A lone arginine stands out in this site, the only charged side chain in a patch made largely of alanines, branched hydrophobic residues and aromatic rings. The patch belongs to a DsrE family protein from Ferroglobus, and the binder is an 88-residue minibinder.

Target sequence: MAEKKLVFVLSKGLNYPDIARTTLMLAALSANLGIKTTVFCFQDGVEIMVKGALDKEEVKPGVPTIRQRLNEAIEAGVKIYVCSQTLVVRKIKEEDIIDEVEVAGAATFIYLALEADKVICIG

Starting binder: SSSFSKLSPEEQEKAVDEAVEYMMENFPKEMDLMVKFIEKHGEEEAFHILKIFVLAFEIEEEMAERIAERLLEKLAKRLAKKKKKKSS

Co-folded model of the target and the binder:
Amino acid sequence: MAEKKLVFVLSKGLNYPDIARTTLMLAALSANLGIKTTVFCFQDGVEIMVKGALDKEEVKPGVPTIRQRLNEAIEAGVKIYVCSQTLVVRKIKEEDIIDEVEVAGAATFIYLALEADKVICIG
Amino acid sequence: SSSFSKLSPEEQEKAVDEAVEYMMENFPKEMDLMVKFIEKHGEEEAFHILKIFVLAFEIEEEMAERIAERLLEKLAKRLAKKKKKKSS
């Protein structure tokens, strides 16, 4: 059976934490089910990958944090990219991005989308 | 937030044209990949991928849809010309 491939687009962060958490949770679940899984971050989704950004997240008892969901996705083997164009537009330096993710351009995104079974955008 | 909807129709058209020209000129690899995407997955799916690409420039949704539509049109024409050359 051919390997299934999913690409999740993450464009929300601390501004819409439910969407960010759900995207990362489903990506982790996808990877844990044996699907080759990528999260490609744009806009506010890039902002949460900036060193220290998730330190600002409000912690509510009984509610998973974006940090927890991100760590779960990384542990599940999800490959995470942040959009280089978003870095340019928002004036974010590559050295300020956490080590666990990779900076990539739109050509990489389109190539991944070309080869994926589905591209999933939540919210 | 952009004031795209507040522009006159002529100003809107000019803004969209300029964005399309910019993206075609400065992102040739992406456009070539999108031609392959159209061929493999069809125009409907390609529109959604193009819209995601355009939105990455922090362009508001209404303008991004129009840019994506025009990019799709230009790239579909490029694909059609490419097929005619191969078949002749």

All structures and binding outcomes here are computational predictions, and none has been measured.

At the start, the binder's second helix lays E30, L33, M34 and F37 along the target helix running through A106, A107, I110, A113 and L114. Binder K40 and H41 hydrogen bond to the target backbone at L114. The third helix contributes I49, I52, F53, A56 and F57, and hydrogen bonds through the backbone of L55 to target Q43. Just beyond it, binder E58 reaches that arginine, R90. Each trial is made on the best design so far, the incumbent, and compared with it.

The first trial, E58→Q, ranks far worse. In its loop, binder E58 rests against target V89 and forms a salt bridge with R90. Glutamine has nearly the same shape but no charge, which suggests that the charge matters. The variant has no reliable modelled pose, so its new contacts are unknown.

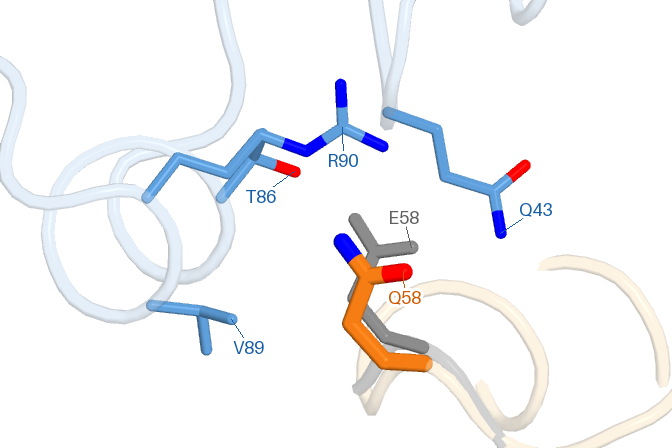
E58→Q near target V89 and R90, with the old side chain in gray, the new one in orange and target residues in blue. Throughout, dashed lines are the polar contacts of just the one model drawn; a bond that most other predictions lack is treated as absent in the text.

With E58→G, predicted affinity is lower, and again the binder cannot be placed with confidence. Glycine has no side chain to meet target V89 or R90, and it probably loosens the loop. Why this costs less than glutamine is unclear.

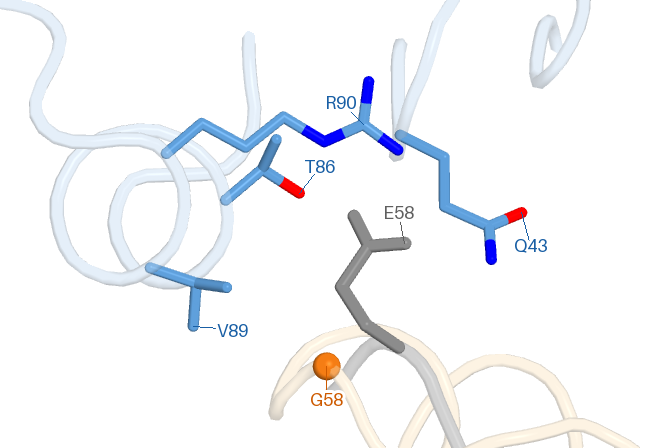
E58→G, shown with target Q43, T86, V89 and R90.

I52→M underperforms in silico. On the third helix, isoleucine touches target F42, F109 and C121. Methionine keeps F109 and reaches V9 but gives up F42 and C121, while binder I49 picks up target A113. A compact, branched side chain may fill this space better than a long, flexible one.

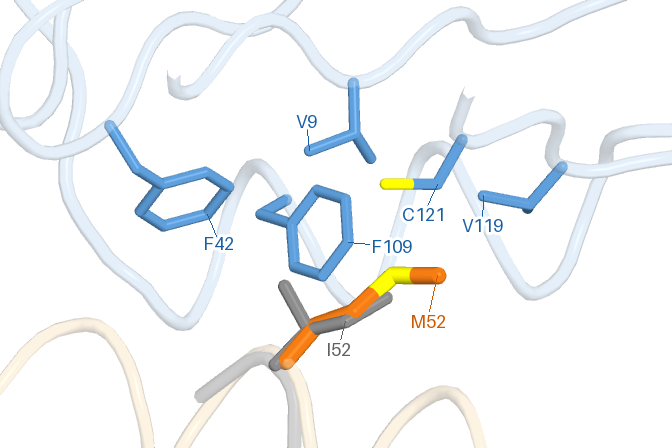
I52→M among target V9, F42, F109, V119 and C121.

F27→N brings a predicted loss. Neither residue at this loop position makes lasting contact with the target, and elsewhere binder I49 and F53 gain contacts with target A113 and I110. The contacts therefore don't explain the result, though the ring might support the binder's own fold.

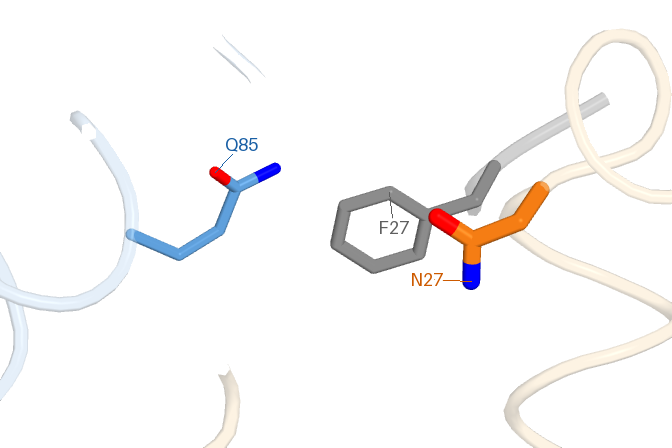
F27→N, with target Q85 drawn.

Combining F27→S with F37→W makes the binder much less likely to bind, by the model, and leaves its pose uncertain. Serine removes the loop's ring, while tryptophan enlarges a second-helix side chain that lies against target A113 and L114. Crowding there is plausible, but the two mutations can't be judged separately.

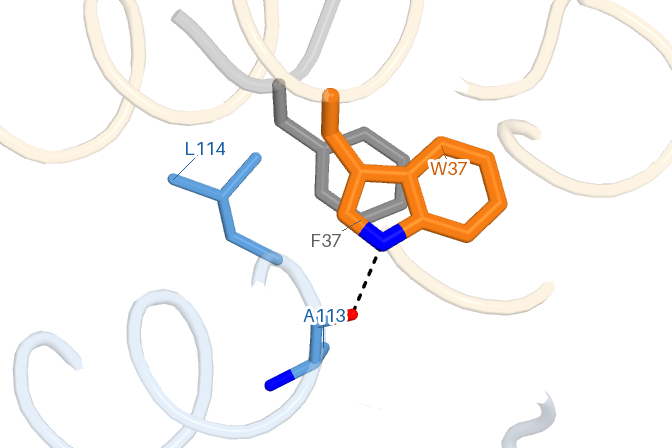
F37→W beside target A113 and L114.

L33→F gives a large predicted loss. Leucine on the second helix fits against target A107 and I110. No trustworthy pose emerges for phenylalanine, but a broad, rigid ring may be too much where two helices approach this closely.

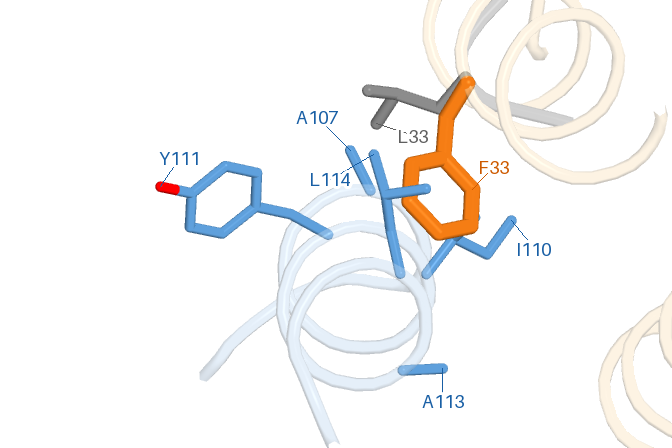
L33→F laid onto the earlier design's pose, with target A107, I110, Y111, A113 and L114.

For H41→V, predicted affinity is far lower, with no dependable pose. Histidine, late in the second helix, hydrogen bonds to the backbone of target L114. Valine is shorter, cannot make that bond with its side chain and is less comfortable in a helix, any of which could contribute.

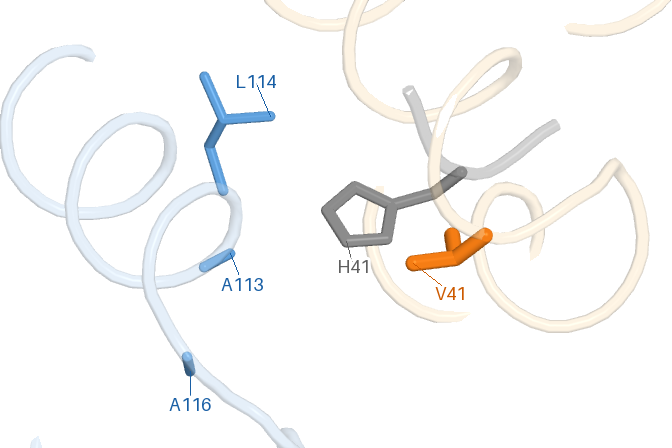
H41→V next to target A113, L114 and A116.

E45→T ranks far worse. This third-helix glutamate only grazes target K118, and the variant yields no convincing complex, so the contacts say little about a drop this large. Losing a long-range attraction to the lysine is one possibility, and weakening the helix with a beta-branched residue is another.

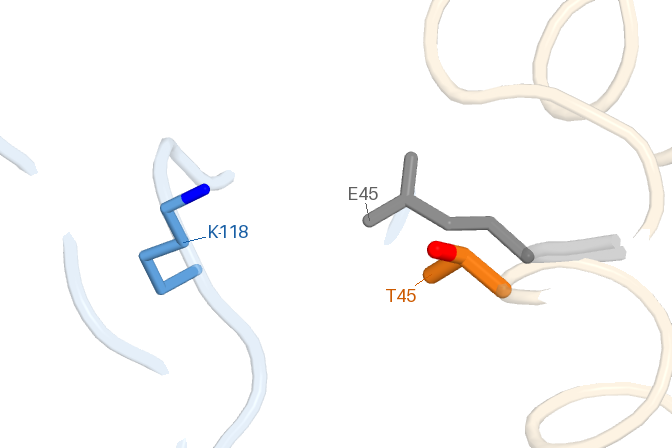
E45→T, shown with target K118.

The pair K36→L and E58→R underperforms in silico. On the second helix, leucine settles onto target L114, which the lysine hardly reached. Arginine keeps the contact with target V89 but loses the salt bridge to R90.

The pose also shifts. Binder F37 gains target V119, and binder K40 and H41 gain hydrogen bonds to the backbone of A116 and A113 respectively, while binder E30 leaves target A106, A107 and I110. The new contacts apparently don't make up for the lost ones, though neither mutation is isolated here.

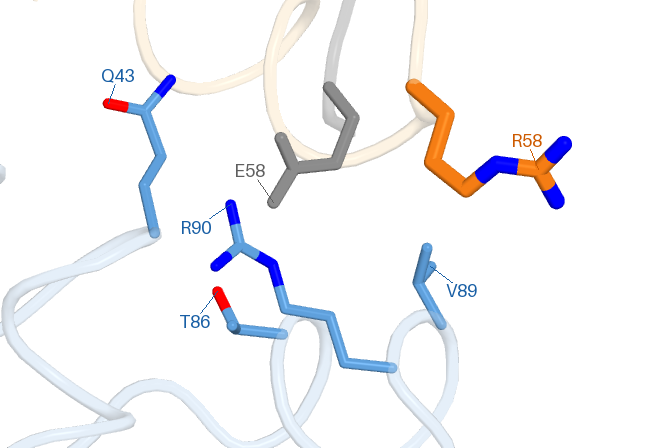
E58→R with target Q43, T86, V89 and R90.

After F53→W, the model finds binding much less likely and settles on no clear pose. The third-helix phenylalanine sits against target A106, and the larger indole may not fit between the two proteins. The starting design is still the incumbent.

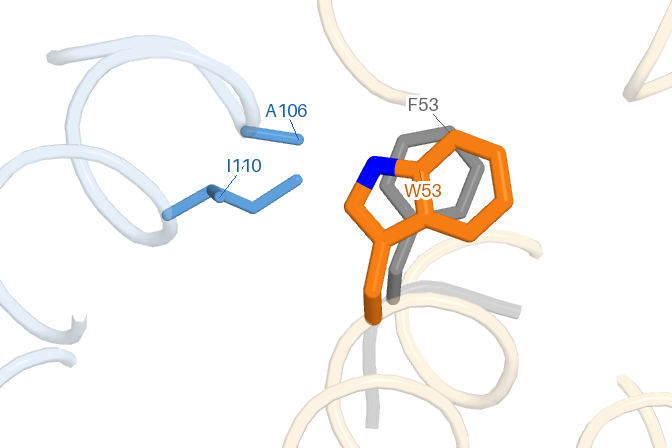
F53→W near target A106 and I110.

F37→M ranks better. Methionine touches target A113 and L114 just as phenylalanine does, and binder I49 gains a contact with A113. A flexible side chain might let the helices settle together, although that same I49 contact also appears in variants that rank worse, so it is not a sufficient explanation. M37 is carried forward in the new incumbent.

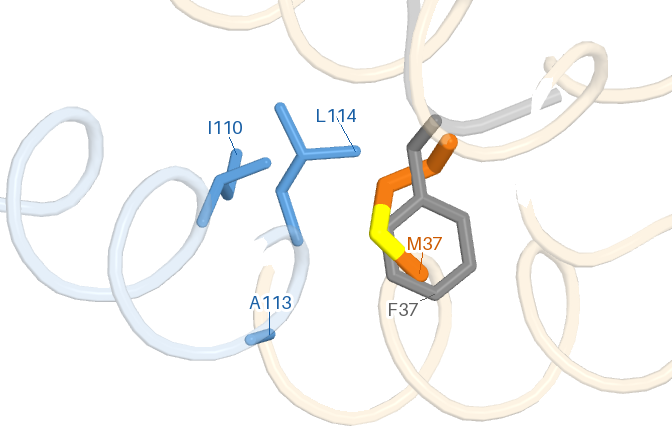
F37→M against target I110, A113 and L114.

E30→R together with E58→K produces a large predicted loss and no reliable pose. Binder E30, on the second helix, lies against target A106, A107 and I110, while E58 pairs with R90. Both mutations reverse a charge. Lysine is probably repelled by R90, but its share of the loss is unknown.

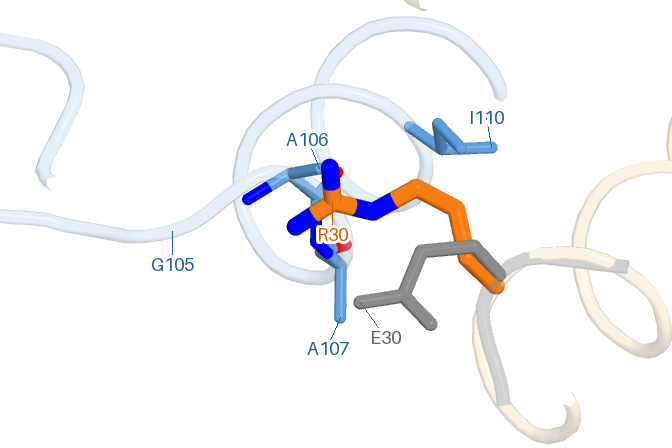
E30→R laid onto the earlier design's pose, with target G105, A106, A107 and I110.

On its own, E30→F ranks far worse, also without a credible pose. Target A106, A107 and I110 are nonpolar, so a ring might seem a natural partner. However, the alanines sit at the start of a helix, where exposed backbone NH groups and the helix dipole tend to favor an acid. Lost charge and added bulk are both possible causes.

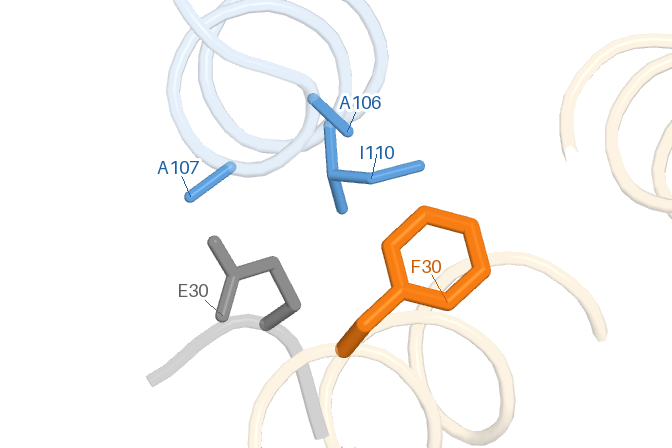
E30→F beside target A106, A107 and I110.

With M37→L, predicted affinity falls sharply. Leucine touches the same target residues as methionine, A113 and L114, so the contacts don't account for it. Side-chain shape may matter here in ways that hydrophobicity alone doesn't capture.

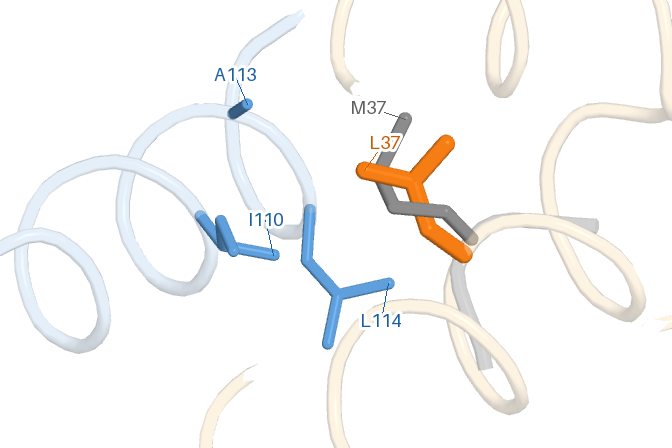
M37→L, shown with target I110, A113 and L114.

E58→R, now as a single mutation, underperforms badly in silico and gives no dependable pose. It replaces the partner of target R90 with a like charge. The result fits the glutamine and glycine trials, since each removes the acid and each ranks lower.

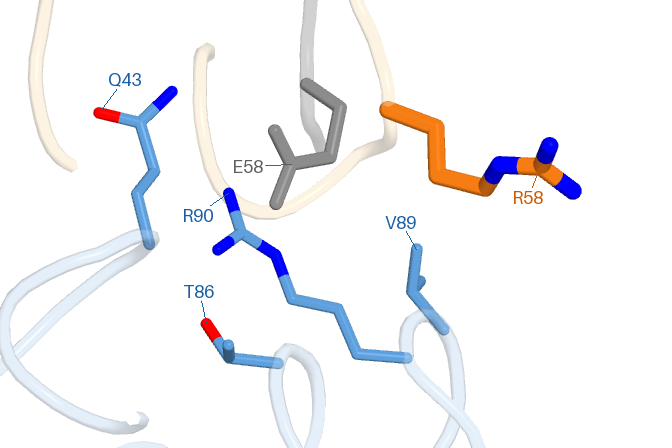
E58→R facing target Q43, T86, V89 and R90.

F27→Y plus H41→K delivers a large predicted gain. Tyrosine in the loop only brushes target Q85, as phenylalanine does in the incumbent. Lysine keeps histidine's contact with target L114 and extends the hydrogen bonding from that residue's backbone to those of A113 and A116. Binder H48 gains a hydrogen bond to the backbone of target V119, while binder K40 loses its bond to L114.

The target helix ends here, leaving carbonyl oxygens exposed, and a long side chain with a positive tip is well suited to capping them. That makes lysine an appealing explanation, but no trial separates it from the tyrosine. Both mutations pass into the new incumbent.

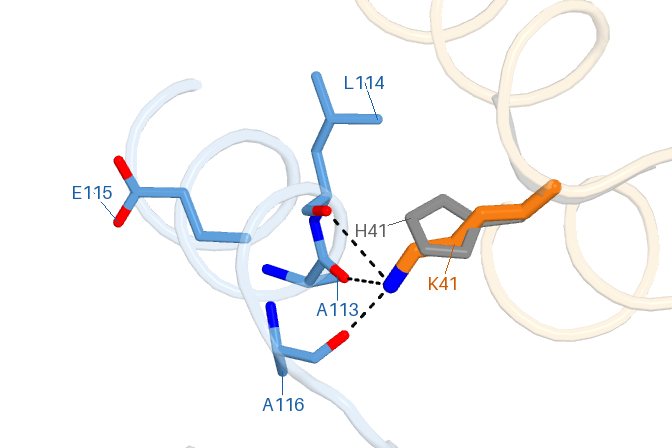
H41→K with target A113, L114, E115 and A116.

A56→F outperforms that design in silico. On the third helix, alanine touches only target F42, whereas phenylalanine reaches F40, F42, C83, A106 and F109. The ring appears to fill an aromatic pocket that the methyl group leaves mostly empty. Binder K40 regains its hydrogen bond to the backbone of target L114, and binder I52 loses target C121. F56 joins the incumbent.

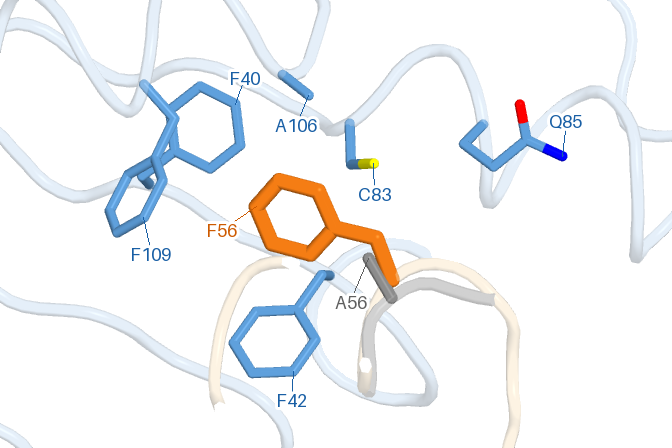
A56→F among target F40, F42, C83, Q85, A106 and F109.

The reversion M37→F ranks about the same. Both side chains lie against target A113 and L114. Methionine's earlier advantage thus seems to depend on the surrounding design, and may fade once other parts of the interface are better anchored. The incumbent keeps M37.

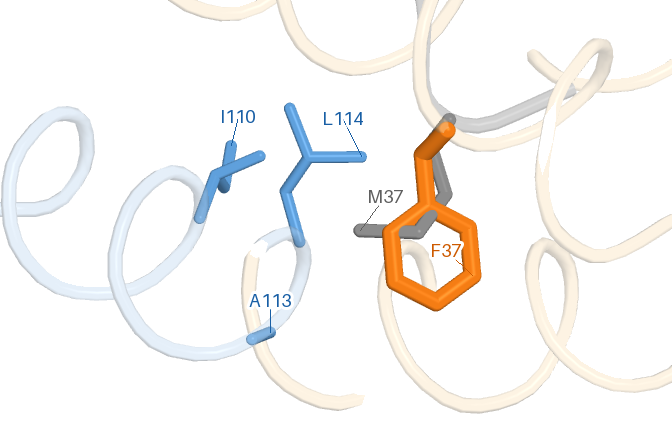
M37→F next to target I110, A113 and L114.

The best design overall carries F27→Y, F37→M, H41→K and A56→F. It ranks far better than the start, and its interface is predicted with confidence.

Final binder: SSSFSKLSPEEQEKAVDEAVEYMMENYPKEMDLMVKMIEKKGEEEAFHILKIFVLFFEIEEEMAERIAERLLEKLAKRLAKKKKKKSS

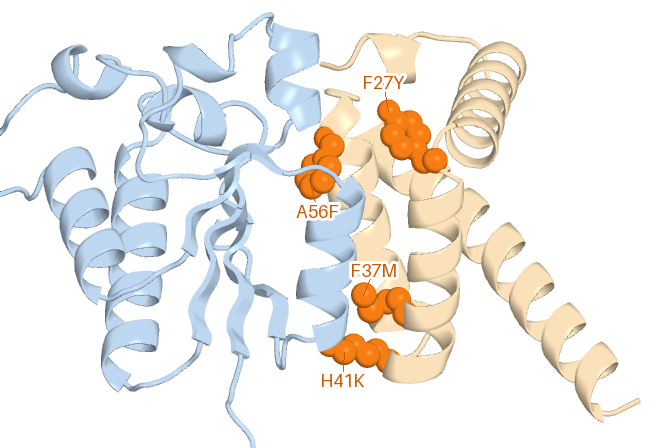
The whole final complex, with the target in pale blue, the binder in pale orange and side chains that differ from the start as orange spheres.

For this target, the predictions favor a closely fitted hydrophobic center with charged anchors at its edges. Binder position 56 does better with phenylalanine than alanine, filling the pocket around target F40, F42 and F109, and isoleucine is preferred to methionine at neighboring position 52. Binder L33, M34, I49 and F53 cover the target helix from A106 to A113, although 34 and 49 are never varied. Position 37 takes methionine or, in the final context, phenylalanine against target A113 and L114.

At the edges, the predictions favor glutamate at binder position 58 opposite target R90, and glutamate again at 30, by the start of the target helix. At that helix's other end, they favor a hydrogen bond donor at 41, with lysine looking best, bearing in mind that it arrives with Y27. An aromatic residue at 27 and glutamate at 45 also appear worth keeping despite their minimal contact with the target.

The changes to avoid, by the model, are neutralizing or reversing the charge at 58, putting valine at 41 or leucine at 37, and adding aromatic bulk at 30, 33 or 53. Extra size is favored where the target seems to offer an unfilled pocket, and tends to be penalized where the binder already lies against the helix surface.